User: The target is a cysteine hydrolase from Actinomycetes, possibly just one domain of it.

Target sequence: MTSRPAPTRAALMRTAPTRGAPADPTPTCTALVEIDFQHWIIALAHDSAVVDRAVAARDRFRRAGASIVCTRYASTDPADPMRSDLSGHGASFHRALAPGDGDLVLTKYARDIFANPDLHANLRLRGVTDVVLSGIATEHGVALAARSAREHGYRVSVVADACAGTTREAHRRTLAELADEGISVI

Starting binder, a 90-residue minibinder: DDDDDDDSSEAARELQENYREFIREALEELAEAADRAAGSDDELKRSIRRDVRWVRRFVDEMYIDSEEALKRFFEAVRRFLRSIEDELGF

How does the binder sit?

Advisor: Every structure and binding outcome here is a prediction, with nothing measured. The binder uses its second and third helices. Its W54, F58, F73 and F80 gather around the target's W40, while D51, F80, S83, I84 and E87 surround the target's H89. Binder R50, R57 and R79 hydrogen-bond to the target's backbone. This design is our first reference.

User: What does D51→E/S83→P do?

Advisor: Binder D51 in helix 2 hydrogen-bonds to the backbone of target H89, and S83 in helix 3 also bonds to that histidine. Predicted binding is reduced, and no reliable pose emerges. Proline may disturb the helix, and glutamate may overreach, but their effects cannot be separated.

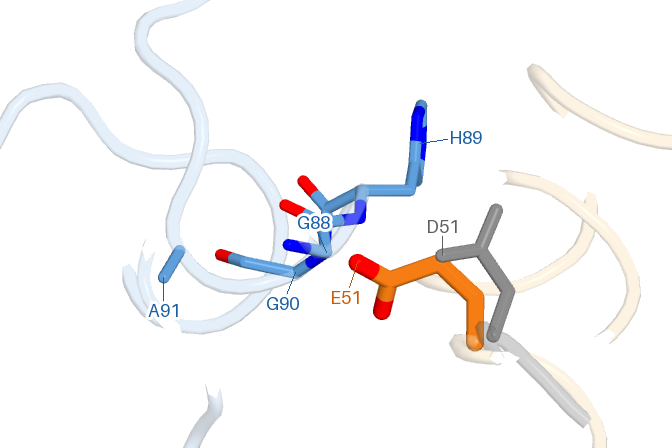
D51→E on the reference pose near target G88, H89, G90 and A91, with the old side chain gray, the new one orange and target residues blue. In every panel, a dashed line is a polar contact in that particular model; the text counts only contacts that most of the models share.

User: What about W54→L/R79→L?

Advisor: W54 in helix 2 lies against target W40 and bonds to the backbone of target R83. R79 in helix 3 bonds to the backbone of target A43. Predicted binding is essentially unchanged, so the reference stays. L54 meets target P81 and M82, L79 grazes target S48, and binder A76 gains target A43. New nonpolar contacts may offset the lost hydrogen bonds.

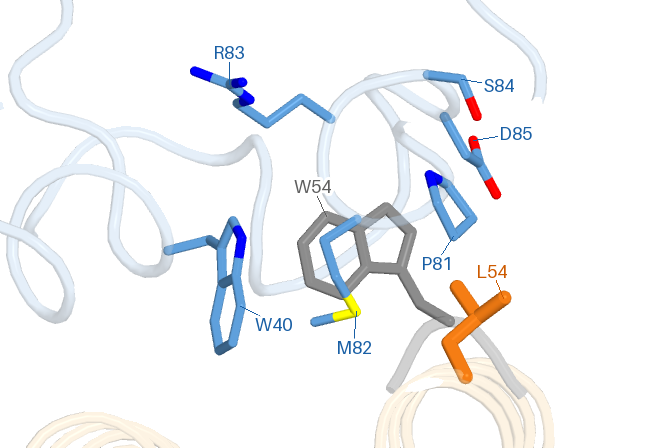
W54→L beside target W40, P81, M82, R83 and D85.

User: And W54→N/M62→F?

Advisor: W54 has those same contacts with target W40 and R83, while M62, in a binder loop, has no stable partner. Predicted binding is greatly improved, and this variant becomes the reference. N54 touches target P81 and hydrogen-bonds to D85. Binder R57 now reaches target P81 and the P78 backbone, and F58 adds target D80. A small polar residue plausibly lets helix 2 settle against this loop, though F62, still out of contact, may contribute.

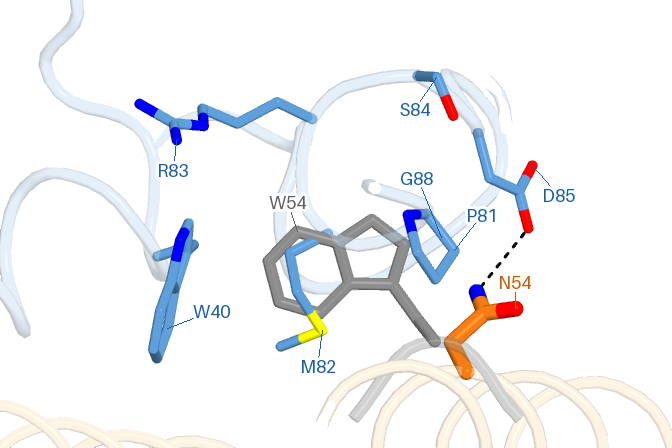
W54→N beside target W40, P81, M82 and D85.

User: How does A76→M/E87→H fare?

Advisor: Both are in helix 3. A76 nestles among target W40, A43 and L44, and E87 touches target H89 and forms a salt bridge with R95. Predicted binding is sharply reduced, leaving the binder's placement uncertain. Methionine may crowd a tight spot, and histidine gives up the negative charge facing R95.

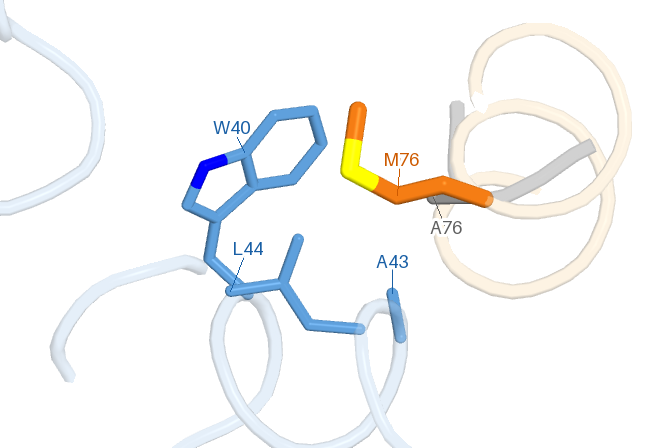
A76→M near target W40, A43 and L44.

User: What happens with R50→T/E87→D?

Advisor: R50 in helix 2 rests on target S87, and E87 meets target H89 and R95. The variant has much reduced predicted binding. D87 keeps the salt bridge and bonds to H89, while T50 touches target G88. However, binder F58 and A76 both lose target W40, suggesting that the shorter side chains shift the binder at the expense of its nonpolar core.

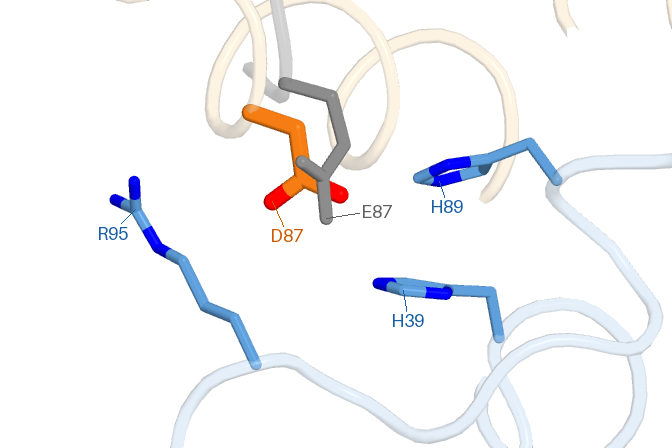
E87→D with target H39, H89 and R95.

User: And F58→K/F80→W?

Advisor: F58 in helix 2 covers target W40, D80, P81 and M82. F80 in helix 3 sits among target H39, W40, M82, H89 and G90. Predicted binding is greatly reduced. K58 reaches only target A79. W80 keeps W40 and M82 and bonds to H89, but binder R57 loses its loop contacts and S83 its hydrogen bond. Lysine probably cannot replace the broad aromatic face, and the larger ring at 80 may displace its neighbours.

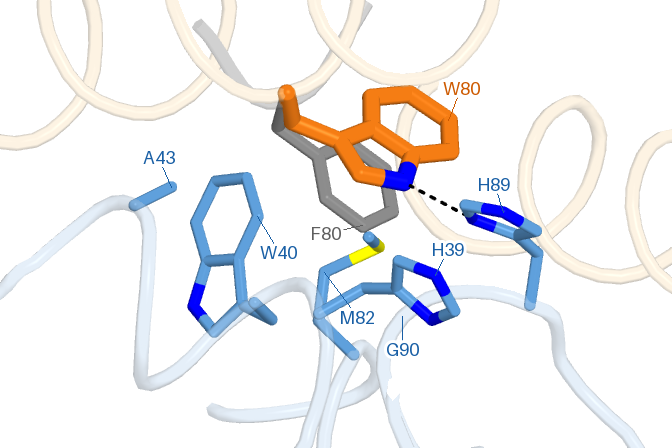
F80→W among target H39, W40, M82, H89 and G90.

User: What about N54→F/F80→Y?

Advisor: N54 touches target P81 and bonds to D85, and F80 fills the space between target W40 and H89. Here predicted binding is heavily reduced, with no trustworthy pose. Phenylalanine cannot make the bond to D85, and tyrosine's hydroxyl may fit poorly in an enclosed site. Either could be responsible.

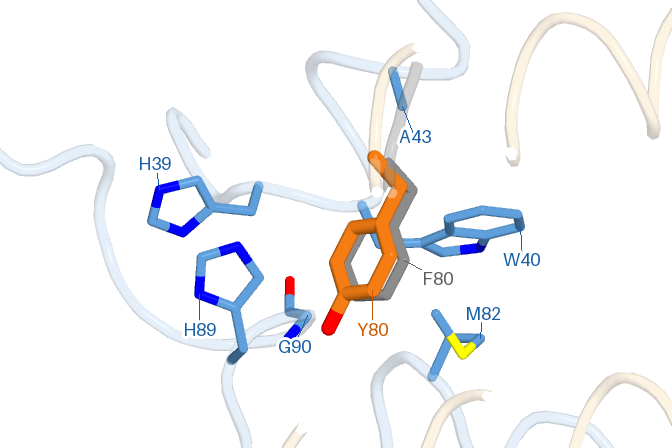
F80→Y near target H39, W40, M82, H89 and G90.

User: What does N54→E/E61→K give?

Advisor: N54 bonds to target D85, while E61 in helix 2 only brushes target A79. The result is strongly reduced predicted binding. K61 remains peripheral. E54 touches target P81 and M82 but brings a negative charge close to D85, and binder A76 and V77 lose target W40. Repulsion is a likely cause.

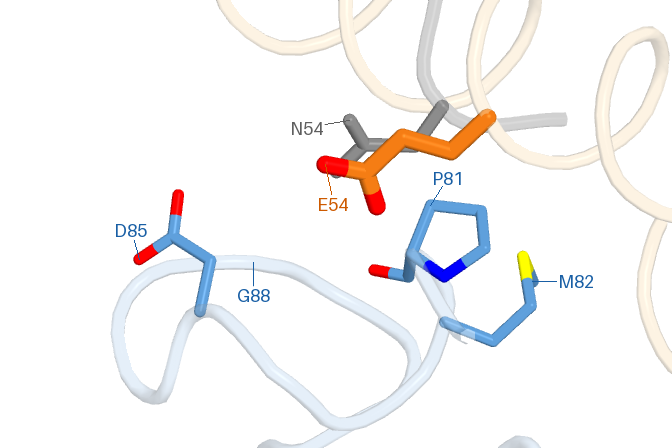
N54→E beside target P81, M82, D85 and G88.

User: And D51→E/F80→L?

Advisor: D51 bonds to the backbone of target H89, and F80 spans target W40 and H89. Predicted binding is reduced by a wide margin, and the binder finds no dependable position. Leucine may underfill the ring's space. Both variants with E51 lose a clear pose, though each carries another swap.

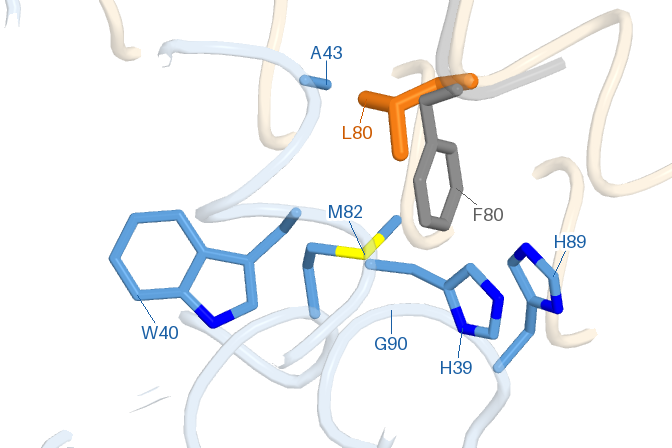
F80→L near target H39, W40, M82, H89 and G90.

User: How about N54→R/I64→F?

Advisor: N54 meets target P81 and D85, while I64, in a binder loop, has no lasting contact. Predicted binding is reduced. R54 forms a salt bridge with D85 and touches P81 and M82, and F64 stays clear of the target. But binder R57 loses target P78 and P81, and F58 loses target D80. Arginine's length may hold the loop away despite the complementary charge.

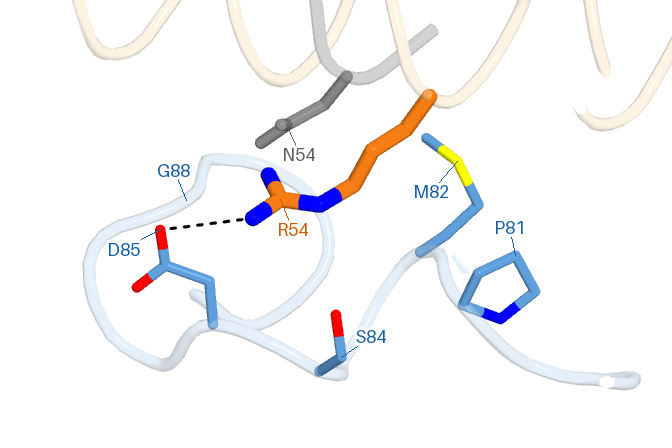
N54→R beside target P81, M82 and D85.

User: What comes of R79→L/F80→P?

Advisor: R79 touches target A43 and bonds to its backbone, next to F80 at the centre of the interface. Predicted binding is severely reduced, and no pose is convincing. L79 appeared earlier in a variant with no net change, so proline is the likelier cause: it removes the ring and probably bends helix 3.

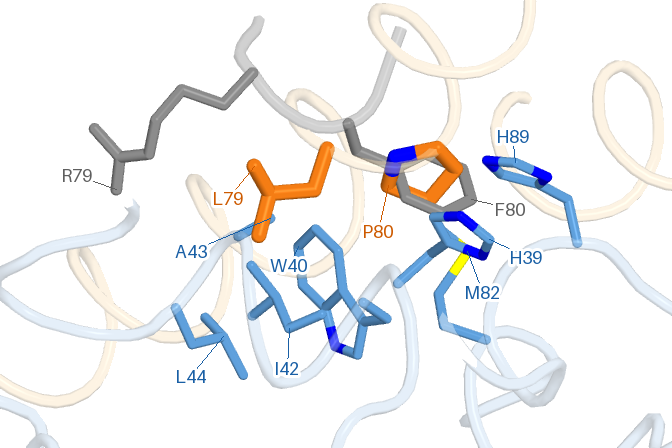
R79→L/F80→P on the reference pose near target W40, A43, L44 and H89.

User: And A76→S/E87→P?

Advisor: A76 faces target W40, A43 and L44, and E87 pairs with target R95. These swaps leave predicted binding much reduced and the pose unresolved. Serine brings a hydroxyl to a nonpolar patch, while proline removes the charge and may unravel the helix end.

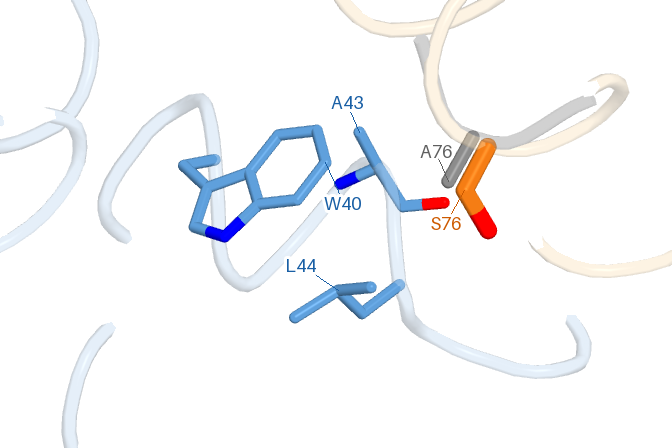
A76→S on the reference pose near target W40, A43 and L44.

User: What about A76→V/R79→K?

Advisor: A76 sits in that same patch, and R79 bonds to the backbone of target A43. Predicted binding is greatly reduced. V76 keeps all of alanine's partners, and K79 bonds to the backbones of target A43 and A45. Yet binder F58 loses target W40, D80 and M82, while D51 gains contacts with target G88 and G90. The bulkier valine may tilt the binder, although lysine could share the blame.

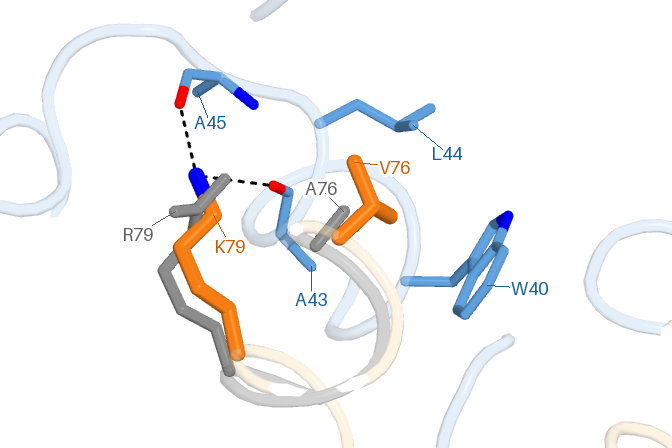
A76→V/R79→K beside target W40, A43, L44 and A45.

User: What does I48→V/F62→R do?

Advisor: Neither I48 in helix 2 nor F62 in the loop has a persistent target contact. Predicted binding is improved, making this variant the reference. V48 and R62 have no such contacts either, so the interface does not explain the gain. An effect on the binder's own fold is possible.

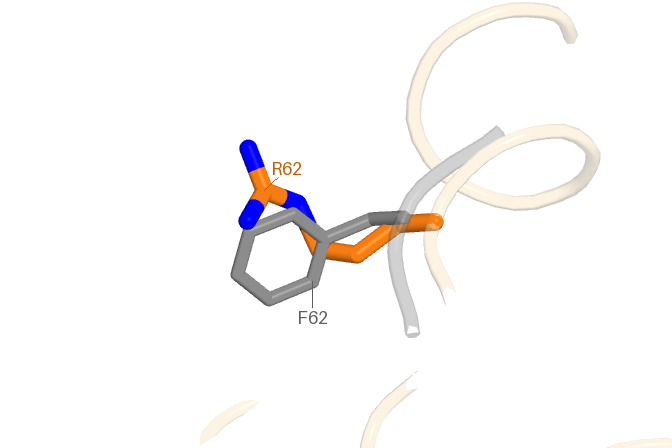
F62→R, with no target residue close enough to be drawn.

User: And R50→S/F80→I?

Advisor: R50 leans on target S87, and F80 lies between target W40 and H89. Predicted binding is sharply reduced, with no well-defined pose. Serine may be too short to reach S87, and branched isoleucine probably cannot cover the surface that a flat ring does.

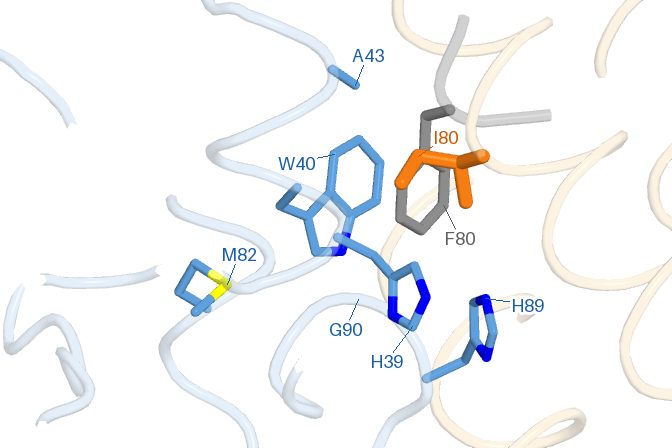
F80→I near target H39, W40, M82, H89 and G90.

User: How does S47→A/V77→A fare?

Advisor: S47 in helix 2 has no regular partner, while V77 in helix 3 touches target W40. The pair gives reduced predicted binding. A47 remains out of contact and A77 only skims W40, so thinner nonpolar cover there is the likely reason.

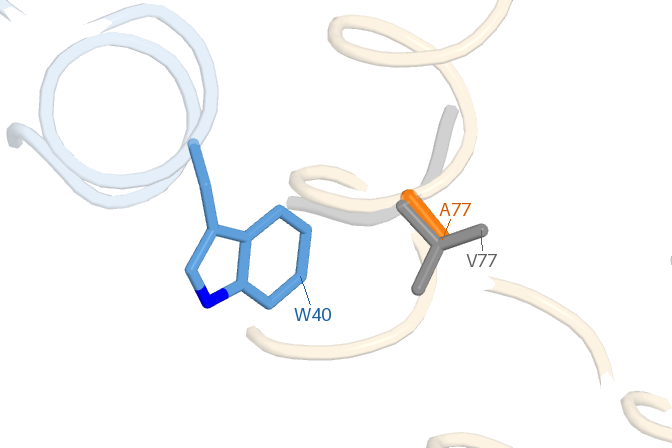
V77→A beside target W40.

User: Which design is best overall?

Advisor: The reference carrying I48→V/W54→N/M62→R relative to the start. Its predicted binding is greatly improved, and its modelled interface is confident.

Final binder: DDDDDDDSSEAARELQENYREFIREALEELAEAADRAAGSDDELKRSVRRDVRNVRRFVDERYIDSEEALKRFFEAVRRFLRSIEDELGF

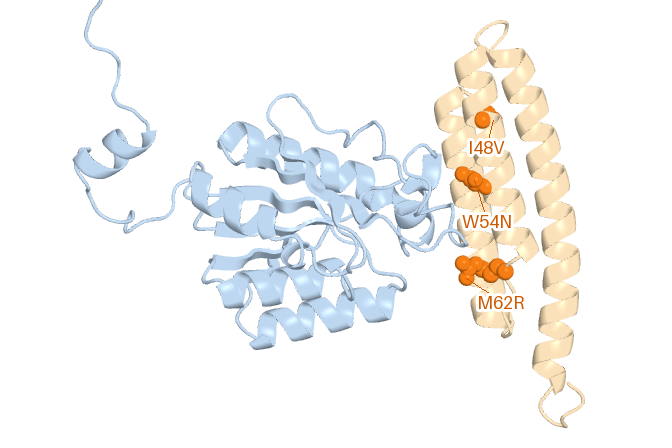
The final complex, target pale blue and binder pale orange, with side chains that differ from the start as orange spheres.

User: What does this target want from a binder?

Advisor: The predictions favor a close nonpolar fit around target W40 and M82: phenylalanine at binder positions 58, 73 and 80, a small alanine at 76, and valine at 77. Every variant replacing F80 or A76 has much reduced predicted binding, although swaps always come in pairs, so individual preferences are inferred.

Around that core, they favor short, neutral asparagine at binder 54 facing target D85, with R57 against the P78 and P81 stretch of the target loop. Binder D51, S83 and I84 hold target H89, E87 pairs with target R95, and R50 reaches target S87. Away from the interface, V48 and R62 are favored together for unclear reasons.

The predictions argue against proline in helix 3, bulky or charged residues at 54, and gaining a polar contact at the edge while loosening the fit around target W40 and P81.